Mutating a minibinder against a cyanobacterial DUF4189 protein

The starting design is an 83-residue minibinder with three helices, modelled against a DUF4189 domain-containing protein from Cyanobacteriota. Its first helix makes most of the contacts, while the other two meet nearby target loops.

The target: MKYNLFTSSAIALSLFLNFPHPSQAQSSSTCQNTVNQVKNEIIKKGAKKALIETGVGSANDRRNPTNRRDGITITPWPSTGDNINNGYSERSYSRINNILNSPVLMNSWANMIMRDCSNIAVVTFCIPQADCVASFAASPEGKAIYRRQASNCDNYDRISWYEECYN

The starting binder: MSEPFLAMLKFTKKTKLLIKQFKNGLSSYEEAEKVKELFKKKFDEAYEEYKNDPEFSEKAAEEKRKEFDDAYEELKKLLEENE

Predicted complex (target, then binder):
């Protein structure tokens, strides 16, 4: 008989119980690589950097039909500094206009993020030092849906998960 | 940077994005028409506030006014063609 079940089984079971949860490992490595790829693509499109912030947004929203609870905010920057030192300059913002004016491009990046970051419910794109202009909400299937602007923001009870207010 | 100026940037971009949402069938005529007028109201309010801002630049104001007005008129014509 080739079994040493008594000793090997106890040790193996104890080691298995201490292993990290698979979703944690998947979330940290594959997701990080995809976020870095999106940052690099934003820079290739003309931004000088892309600021990525996690743990923000309204992912705990009651309207959320998914088990995803986190959000990512993406801010393409026309400079490497933390501020745009001049007040307004058309040249300062022209480097990022092609990004923030392209819902197809932003949707493509949001889909990549939601595919590889299983905890992300919302991806939002923002103007540096200002408010955000576009957001994408996860469907139950994990697709990034471009939120449409709600026409009536006085009644939040009627704003769907796939809508946003401009505020 | 000037808060009213950033609002002008915001609503100009949102108006340009609304054009694309409507062209792609993501907004109805009625919704797009209401939101178009809302964005115009918000831009106009920010524009008047910008004139009183310490960072006011007449050149920047005129450039942003034109950029918004061009996007607004494009959206208006698009909606009229699909009324």
């Amino acid at each position: 008989m080739k079994y040493n079940l008594f000793t090997s089984s106890a040790i193996a079971l104890s080691l298995f119980l201490n292993f990290p949860h698979p979703s944690q490992a998947q979330s940290s490595s594959t997701c990080q690589n995809t976020v870095n790829q999106v940052k690099n693509e934003i820079i290739k499109k003309g931004a000088k950097k892309a600021l990525i912030e996690t743990g923000v947004g309204s992912a705990n929203d009651r309207r959320n039909p998914t088990n995803r609870r986190d959000g990512i905010t993406i801010t393409p920057w026309p400079s490497t500094g933390d501020n745009i030192n001049n007040g307004y300059s058309e040249r300062s913002y022209s480097r990022i206009n092609n990004i923030l004016n392209s819902p197809v491009l932003m949707n493509s990046w949001a889909n990549m993020i939601m595919r590889d970051c299983s905890n992300i419910a919302v991806v939002t794109f923002c103007i540096p030092q200002a408010d955000c202009v576009a957001s994408f909400a996860a469907s139950p299937e994990g697709k990034a849906i471009y939120r449409r602007q709600a026409s009536n923001c006085d009644n939040y009870d009627r704003i769907s998960w796939y809508e946003e207010c401009y505020n | 940077m000037s808060e009213p100026f950033l609002a002008m940037l915001k609503f100009t971009k949102k108006t340009k994005l609304l054009i694309k949402q409507f062209k792609n069938g993501l907004s109805s005529y009625e919704e797009a028409e209401k939101v178009k007028e809302l964005f115009k109201k918000k831009f106009d309010e920010a524009y008047e506030e910008y004139k009183n801002d310490p960072e006011f630049s007449e050149k920047a104001a005129e450039e942003k006014r034109k950029e918004f007005d061009d996007a607004y008129e494009e959206l208006k014509k698009l909606l009229e063609e699909n009324e």

Along helix 1, the binder's Leu9 rests on target Tyr93, Lys10 pairs with target Asp131, and Leu17 lies against target Asn101, Pro103 and Val133. Helix 2 gathers Leu38, Phe39 and Lys42 around target Tyr166. All structures and outcomes here are computed, and none has been confirmed by experiment.

Is the V35A mutant worth pursuing for binding? No, it is predicted to bind worse than the start. The binder's Val35, in helix 2, touches target Gln149 and Ser151. Alanine has two fewer methyl groups and may cover that loop less well, though the mutant cannot be placed reliably enough to tell. The starting design stays.

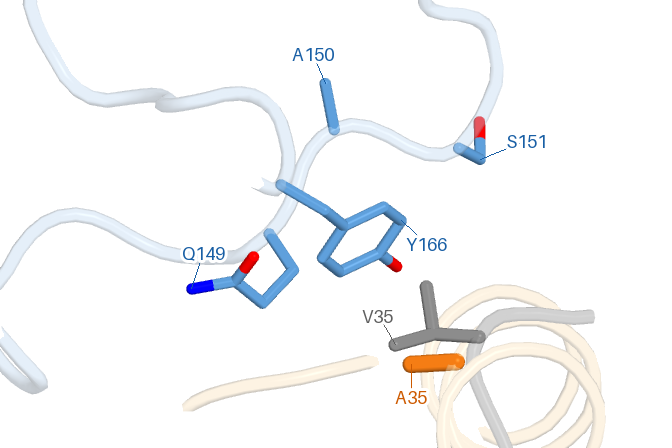
V35A beside target Gln149 and Ser151, with the old side chain in gray, the new one in orange and target residues in blue. Here and below, any dashes link polar atoms that lie close in one sampled model; the text goes by what most predictions agree on, which may be fewer bonds.

Is K13I/V35A likely to harm binding? No, the pair is predicted to help, and it becomes the best design so far. In helix 1, the binder's Lys13 touches target Leu100 and hydrogen-bonds to Asn97 and Asn101. Isoleucine gives up those bonds and settles against target Leu100, Ile127 and Val133, a greasy patch suited to a branched hydrocarbon. The binder's Ala35 keeps only the contact with target Gln149, while neighbouring Lys34 gains a hydrogen bond to the backbone of target Ser151. Since V35A alone does worse, the benefit probably comes from K13I.

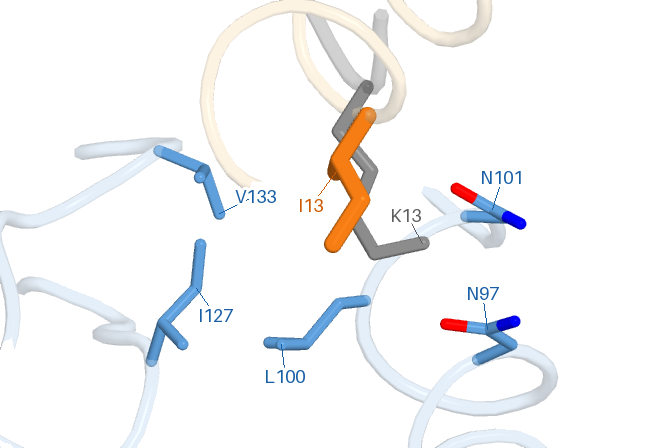
K13I among target Asn97, Leu100, Asn101, Ile127 and Val133.

What happens to affinity when E31P is introduced? Predicted affinity falls sharply, and the mutation is dropped. The binder's Glu31, in helix 2, forms a salt bridge with target Arg148, whereas the mutant has no dependable binding position. Proline removes the charge and also lacks the backbone hydrogen that a helix uses for bonding, so it may distort this stretch.

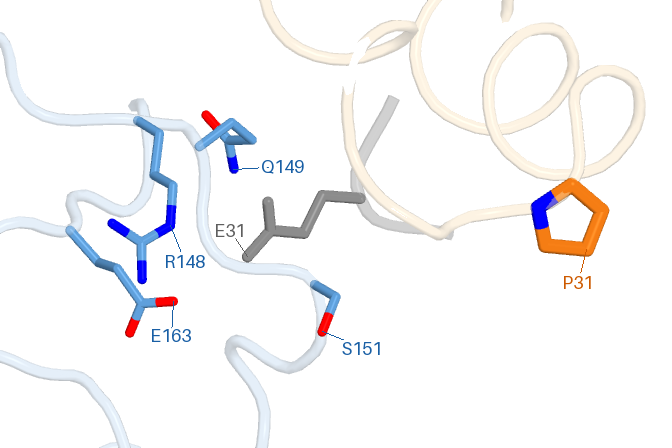
E31P laid onto the earlier design's pose, near target Arg148 and Glu163.

If the best design so far acquires I13V/K14A, which way does binding move? Steeply downward, the prediction says, so neither mutation is kept. Valine shortens the binder's reach into the greasy patch, while alanine removes Lys14's hydrogen bond to the backbone of target Val133 and its packing against target Val133 and Tyr166. The mutant's placement is uncertain, and either change, or both, could be responsible.

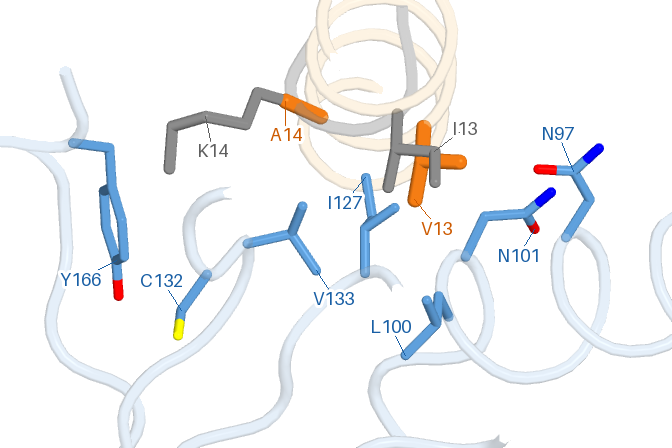
I13V/K14A with target Leu100, Ile127, Val133 and Tyr166.

Would one expect the L6Y mutant to bind less well than the best design so far? Yes, weaker binding is expected. The binder's Leu6, early in helix 1, nestles against target Gln129 and Ala130. A longer, rigid tyrosine may fit that loop poorly, but there is no trustworthy model of the complex to confirm a clash. Leucine stays.

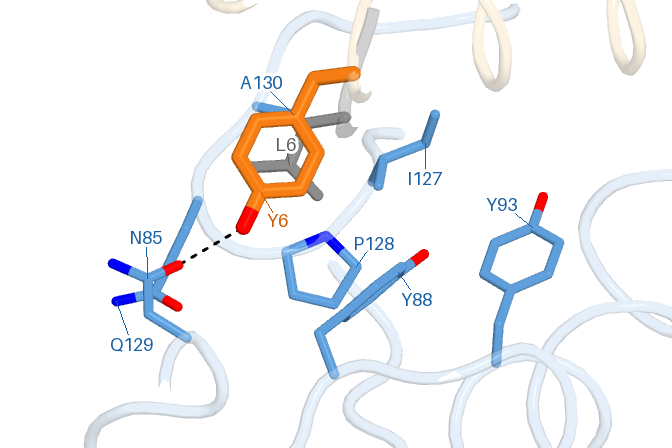
L6Y near target Tyr93, Gln129 and Ala130.

Does K20L/Q21F give the binder better affinity? No, its predicted affinity is far poorer, and the pair is discarded. Late in helix 1, the binder's Lys20 touches target Pro103 and hydrogen-bonds to the backbone of target Asn101. Its Gln21 touches target Tyr146 and bonds to the backbone of target Arg147. Neither new side chain can make such bonds, which may explain why the mutant finds no clear seat, but their effects cannot be separated.

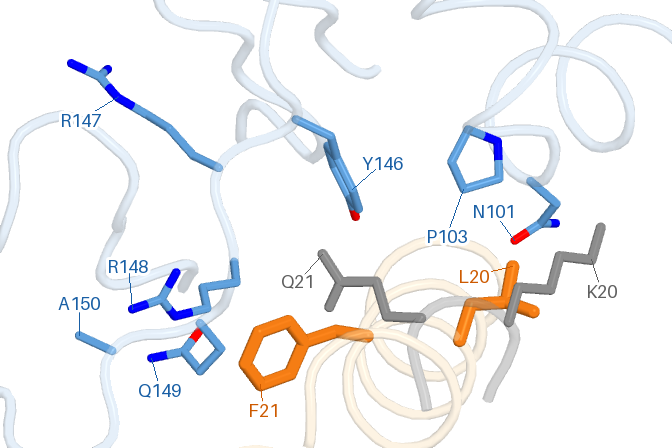
K20L/Q21F with target Asn101, Pro103, Tyr146 and Arg147.

Is the K64E mutant worth pursuing? Not for binding, which is predicted to be about unchanged. The binder's Lys64, in helix 3, pairs with target Glu90 in the starting model, but has no consistent partner in the best design so far. Glutamate finds none either, which probably explains why reversing the charge matters so little. Lysine is retained.

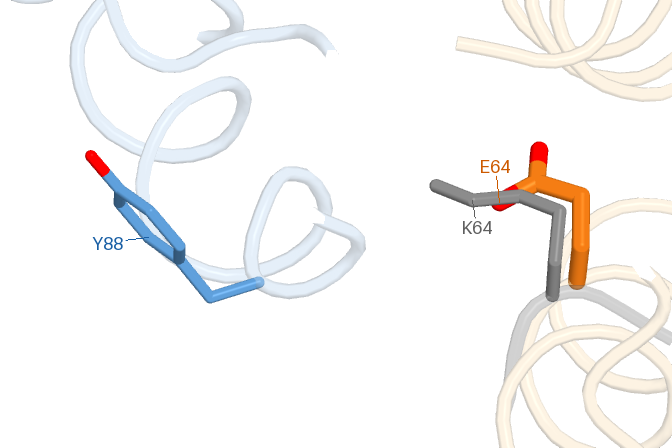
K64E with target Tyr88.

Is I13S likely to be harmful to binding? Yes, it is predicted to be very harmful. Serine is small and polar, a poor substitute for the binder's Ile13 against target Leu100, Ile127 and Val133. Lost hydrophobic packing is the likely cause, although the mutant does not dock convincingly enough to show it. Isoleucine stays.

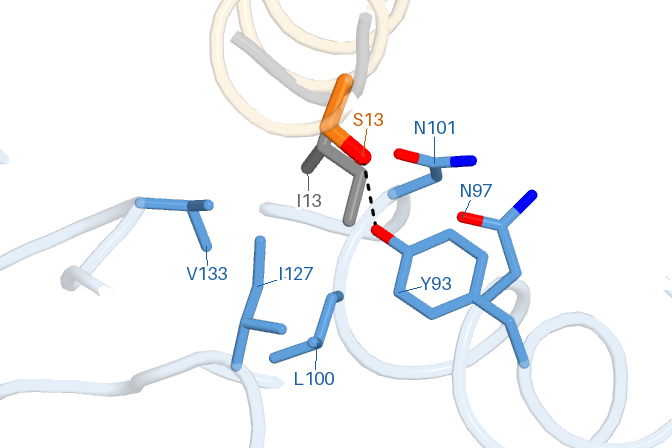
I13S facing target Leu100, Ile127 and Val133.

What happens to affinity when K10L goes into the binder? Computed affinity holds steady. The binder's Lys10, in helix 1, forms a salt bridge with target Asp131. Leucine still touches that aspartate and adds contacts with target Ile127 and Val133, so new packing seems to offset the lost charge pair. The mutation is not carried forward.

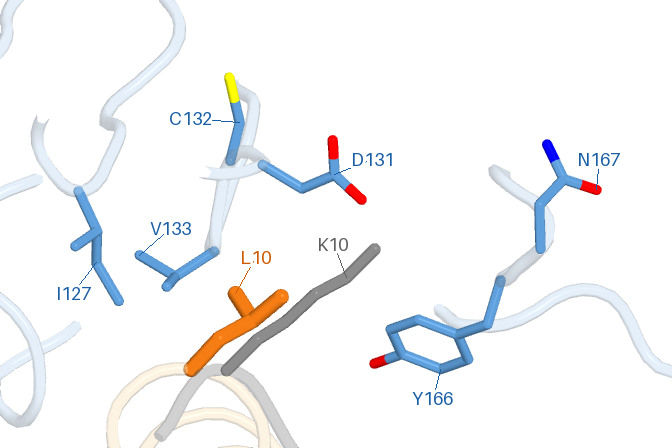
K10L beside target Ile127, Asp131 and Val133.

Suppose the best design so far takes on I13A: where does binding go? Far downward in the prediction, with no well-defined complex, so the mutant is set aside. Alanine is nonpolar and favors helices, which suggests that serine's polarity was not the whole problem. Binder position 13 appears to need enough length to reach target Leu100, something even the original lysine offers.

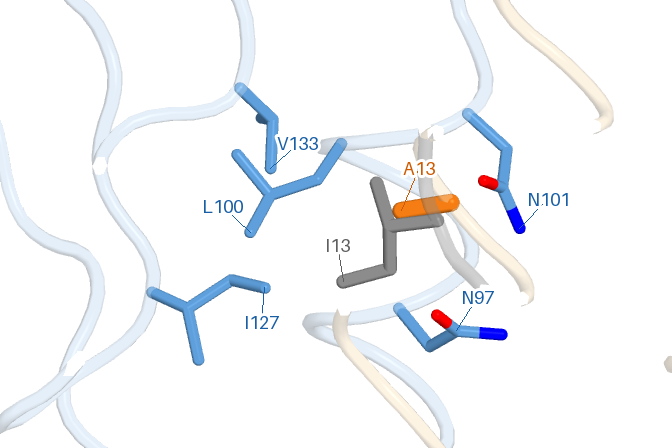
I13A facing target Leu100, Ile127 and Val133.

Would one anticipate weaker binding from the L38H mutant? No, much better binding is predicted, and it becomes the best design so far. In helix 2, the binder's Leu38 lies against target Tyr166, and histidine keeps that partner, perhaps suiting the aromatic ring with a flat ring of its own. Nearby, binder Ala35 gains contact with target Tyr166, and binder Phe39 with target Gln149. However, binder Lys14 loses its hydrogen bond to target Val133 and its contact with Tyr166, so the contacts alone do not explain the size of the gain.

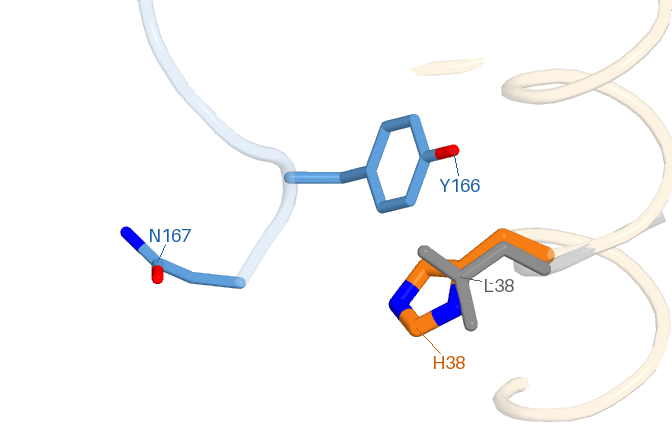
L38H next to target Tyr166 and Asn167.

Does E31Q give better affinity than the best design so far has? No, modelled affinity is about equal, and glutamate stays. The binder's Glu31 pairs with target Arg148 but also sits near the negative charge of target Glu163. Neutral glutamine exchanges both attraction and repulsion for hydrogen bonds to target Glu163 and the backbone of Gln149. The salt bridge therefore looks replaceable, and proline's earlier failure more plausibly reflects helix distortion or its inability to offer substitute bonds.

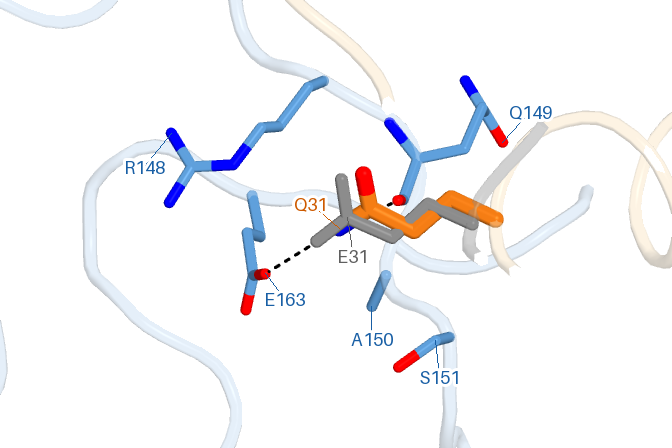
E31Q among target Arg148, Gln149, Ser151 and Glu163.

Is the F5K mutant worth taking further for binding? No, it is predicted to bind far worse and is dropped. Near the start of helix 1, the binder's Phe5 now leans on target Glu90. Lysine might seem a natural partner for that acid, yet it makes no lasting contact with the target. Farther away, binder Leu17 loses target Met106 and binder Glu31 loses its salt bridge, suggesting that the ring helps seat the whole binder.

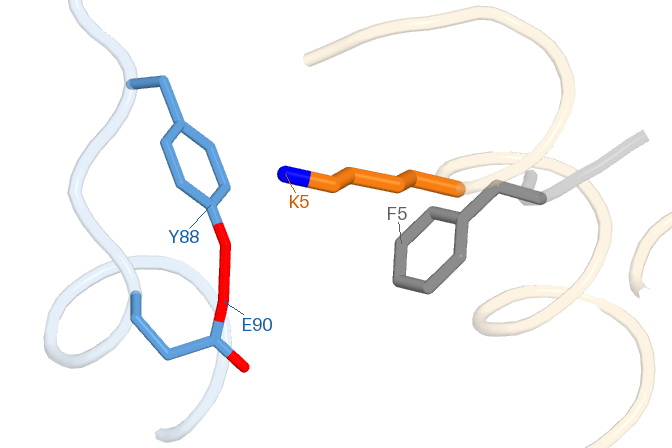
F5K near target Tyr88 and Glu90.

Is K20Y likely to hurt binding? No, a large benefit is predicted, making this the best design so far. Tyrosine gives up the hydrogen bond from binder Lys20 to the backbone of target Asn101, but keeps target Pro103 and extends to Val104 and Tyr146. A broad ring plausibly covers this largely nonpolar surface better than a flexible, charged chain. The binder's Ile13 also gains contact with target Asn101. Lysine's hydrogen bond thus appears dispensable, and its loss alone is unlikely to explain K20L/Q21F.

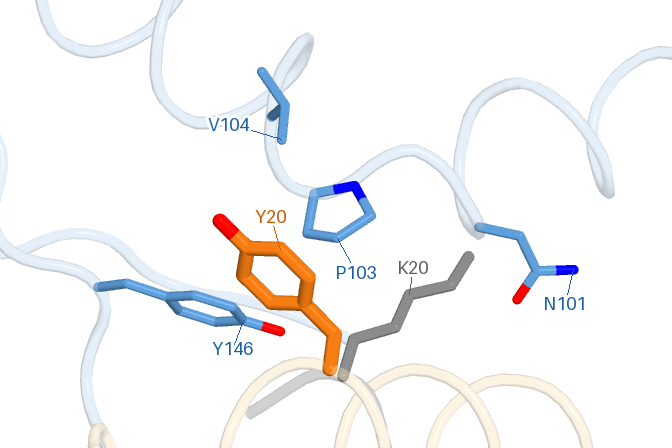
K20Y with target Asn101, Pro103, Val104 and Tyr146.

What happens to affinity when F5W/L26I is added? Predicted affinity rises, and both mutations are kept. The binder's Trp5 holds on to target Glu90, and its larger ring system also reaches target Tyr93. In the loop after helix 1, the binder's Leu26 only grazes target Tyr146 and Arg148, whereas isoleucine sits against both. Each site gains packing, so neither mutation can be given the credit alone.

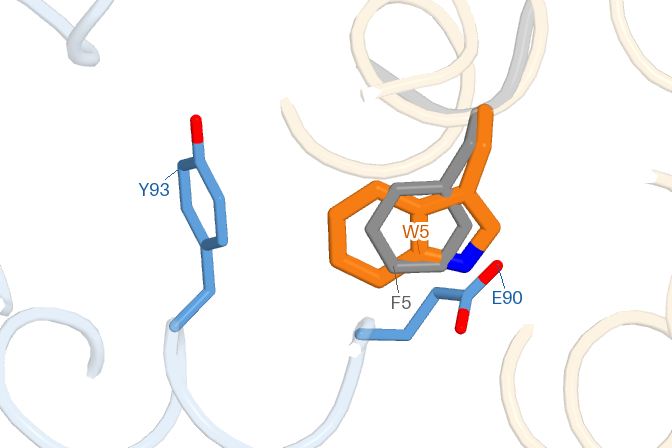
F5W beside target Glu90 and Tyr93.

The best design overall carries F5W/K13I/K20Y/L26I/V35A/L38H. It is predicted to bind far better than the start, and its interface is modelled with confidence.

The final binder: MSEPWLAMLKFTIKTKLLIYQFKNGISSYEEAEKAKEHFKKKFDEAYEEYKNDPEFSEKAAEEKRKEFDDAYEELKKLLEENE

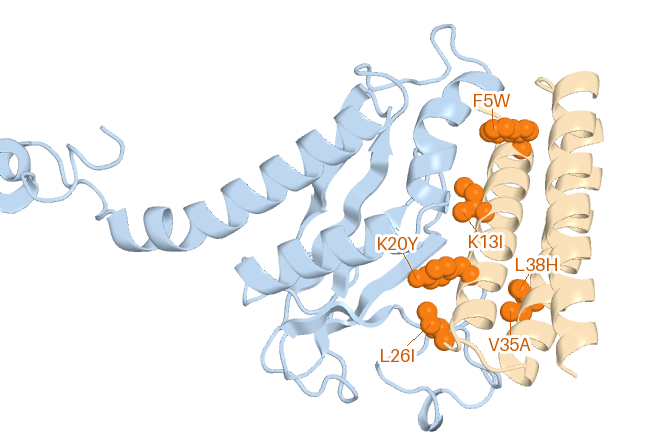
The final complex, with the target in pale blue, the binder in pale orange and the side chains that differ from the start as orange spheres.

For this target, the predictions favor a first helix with substantial nonpolar side chains. Binder Ile13 covers the target's Leu100, Ile127 and Val133 patch, flanked by the unchanged binder Leu9 and Leu17. Aromatic rings suit both ends of that helix: phenylalanine or tryptophan at position 5 against target Glu90, and tyrosine at position 20 across target Pro103, Val104 and Tyr146. On helix 2, they favor histidine over leucine at position 38, against target Tyr166.

Individual charges appear to matter less, since binder position 10 accepts lysine or leucine, position 31 glutamate or glutamine, and position 64 either charge. The predictions argue against small residues at 13, lysine at 5, tyrosine at 6 and proline at 31, along with V35A on its own and the pairs I13V/K14A and K20L/Q21F.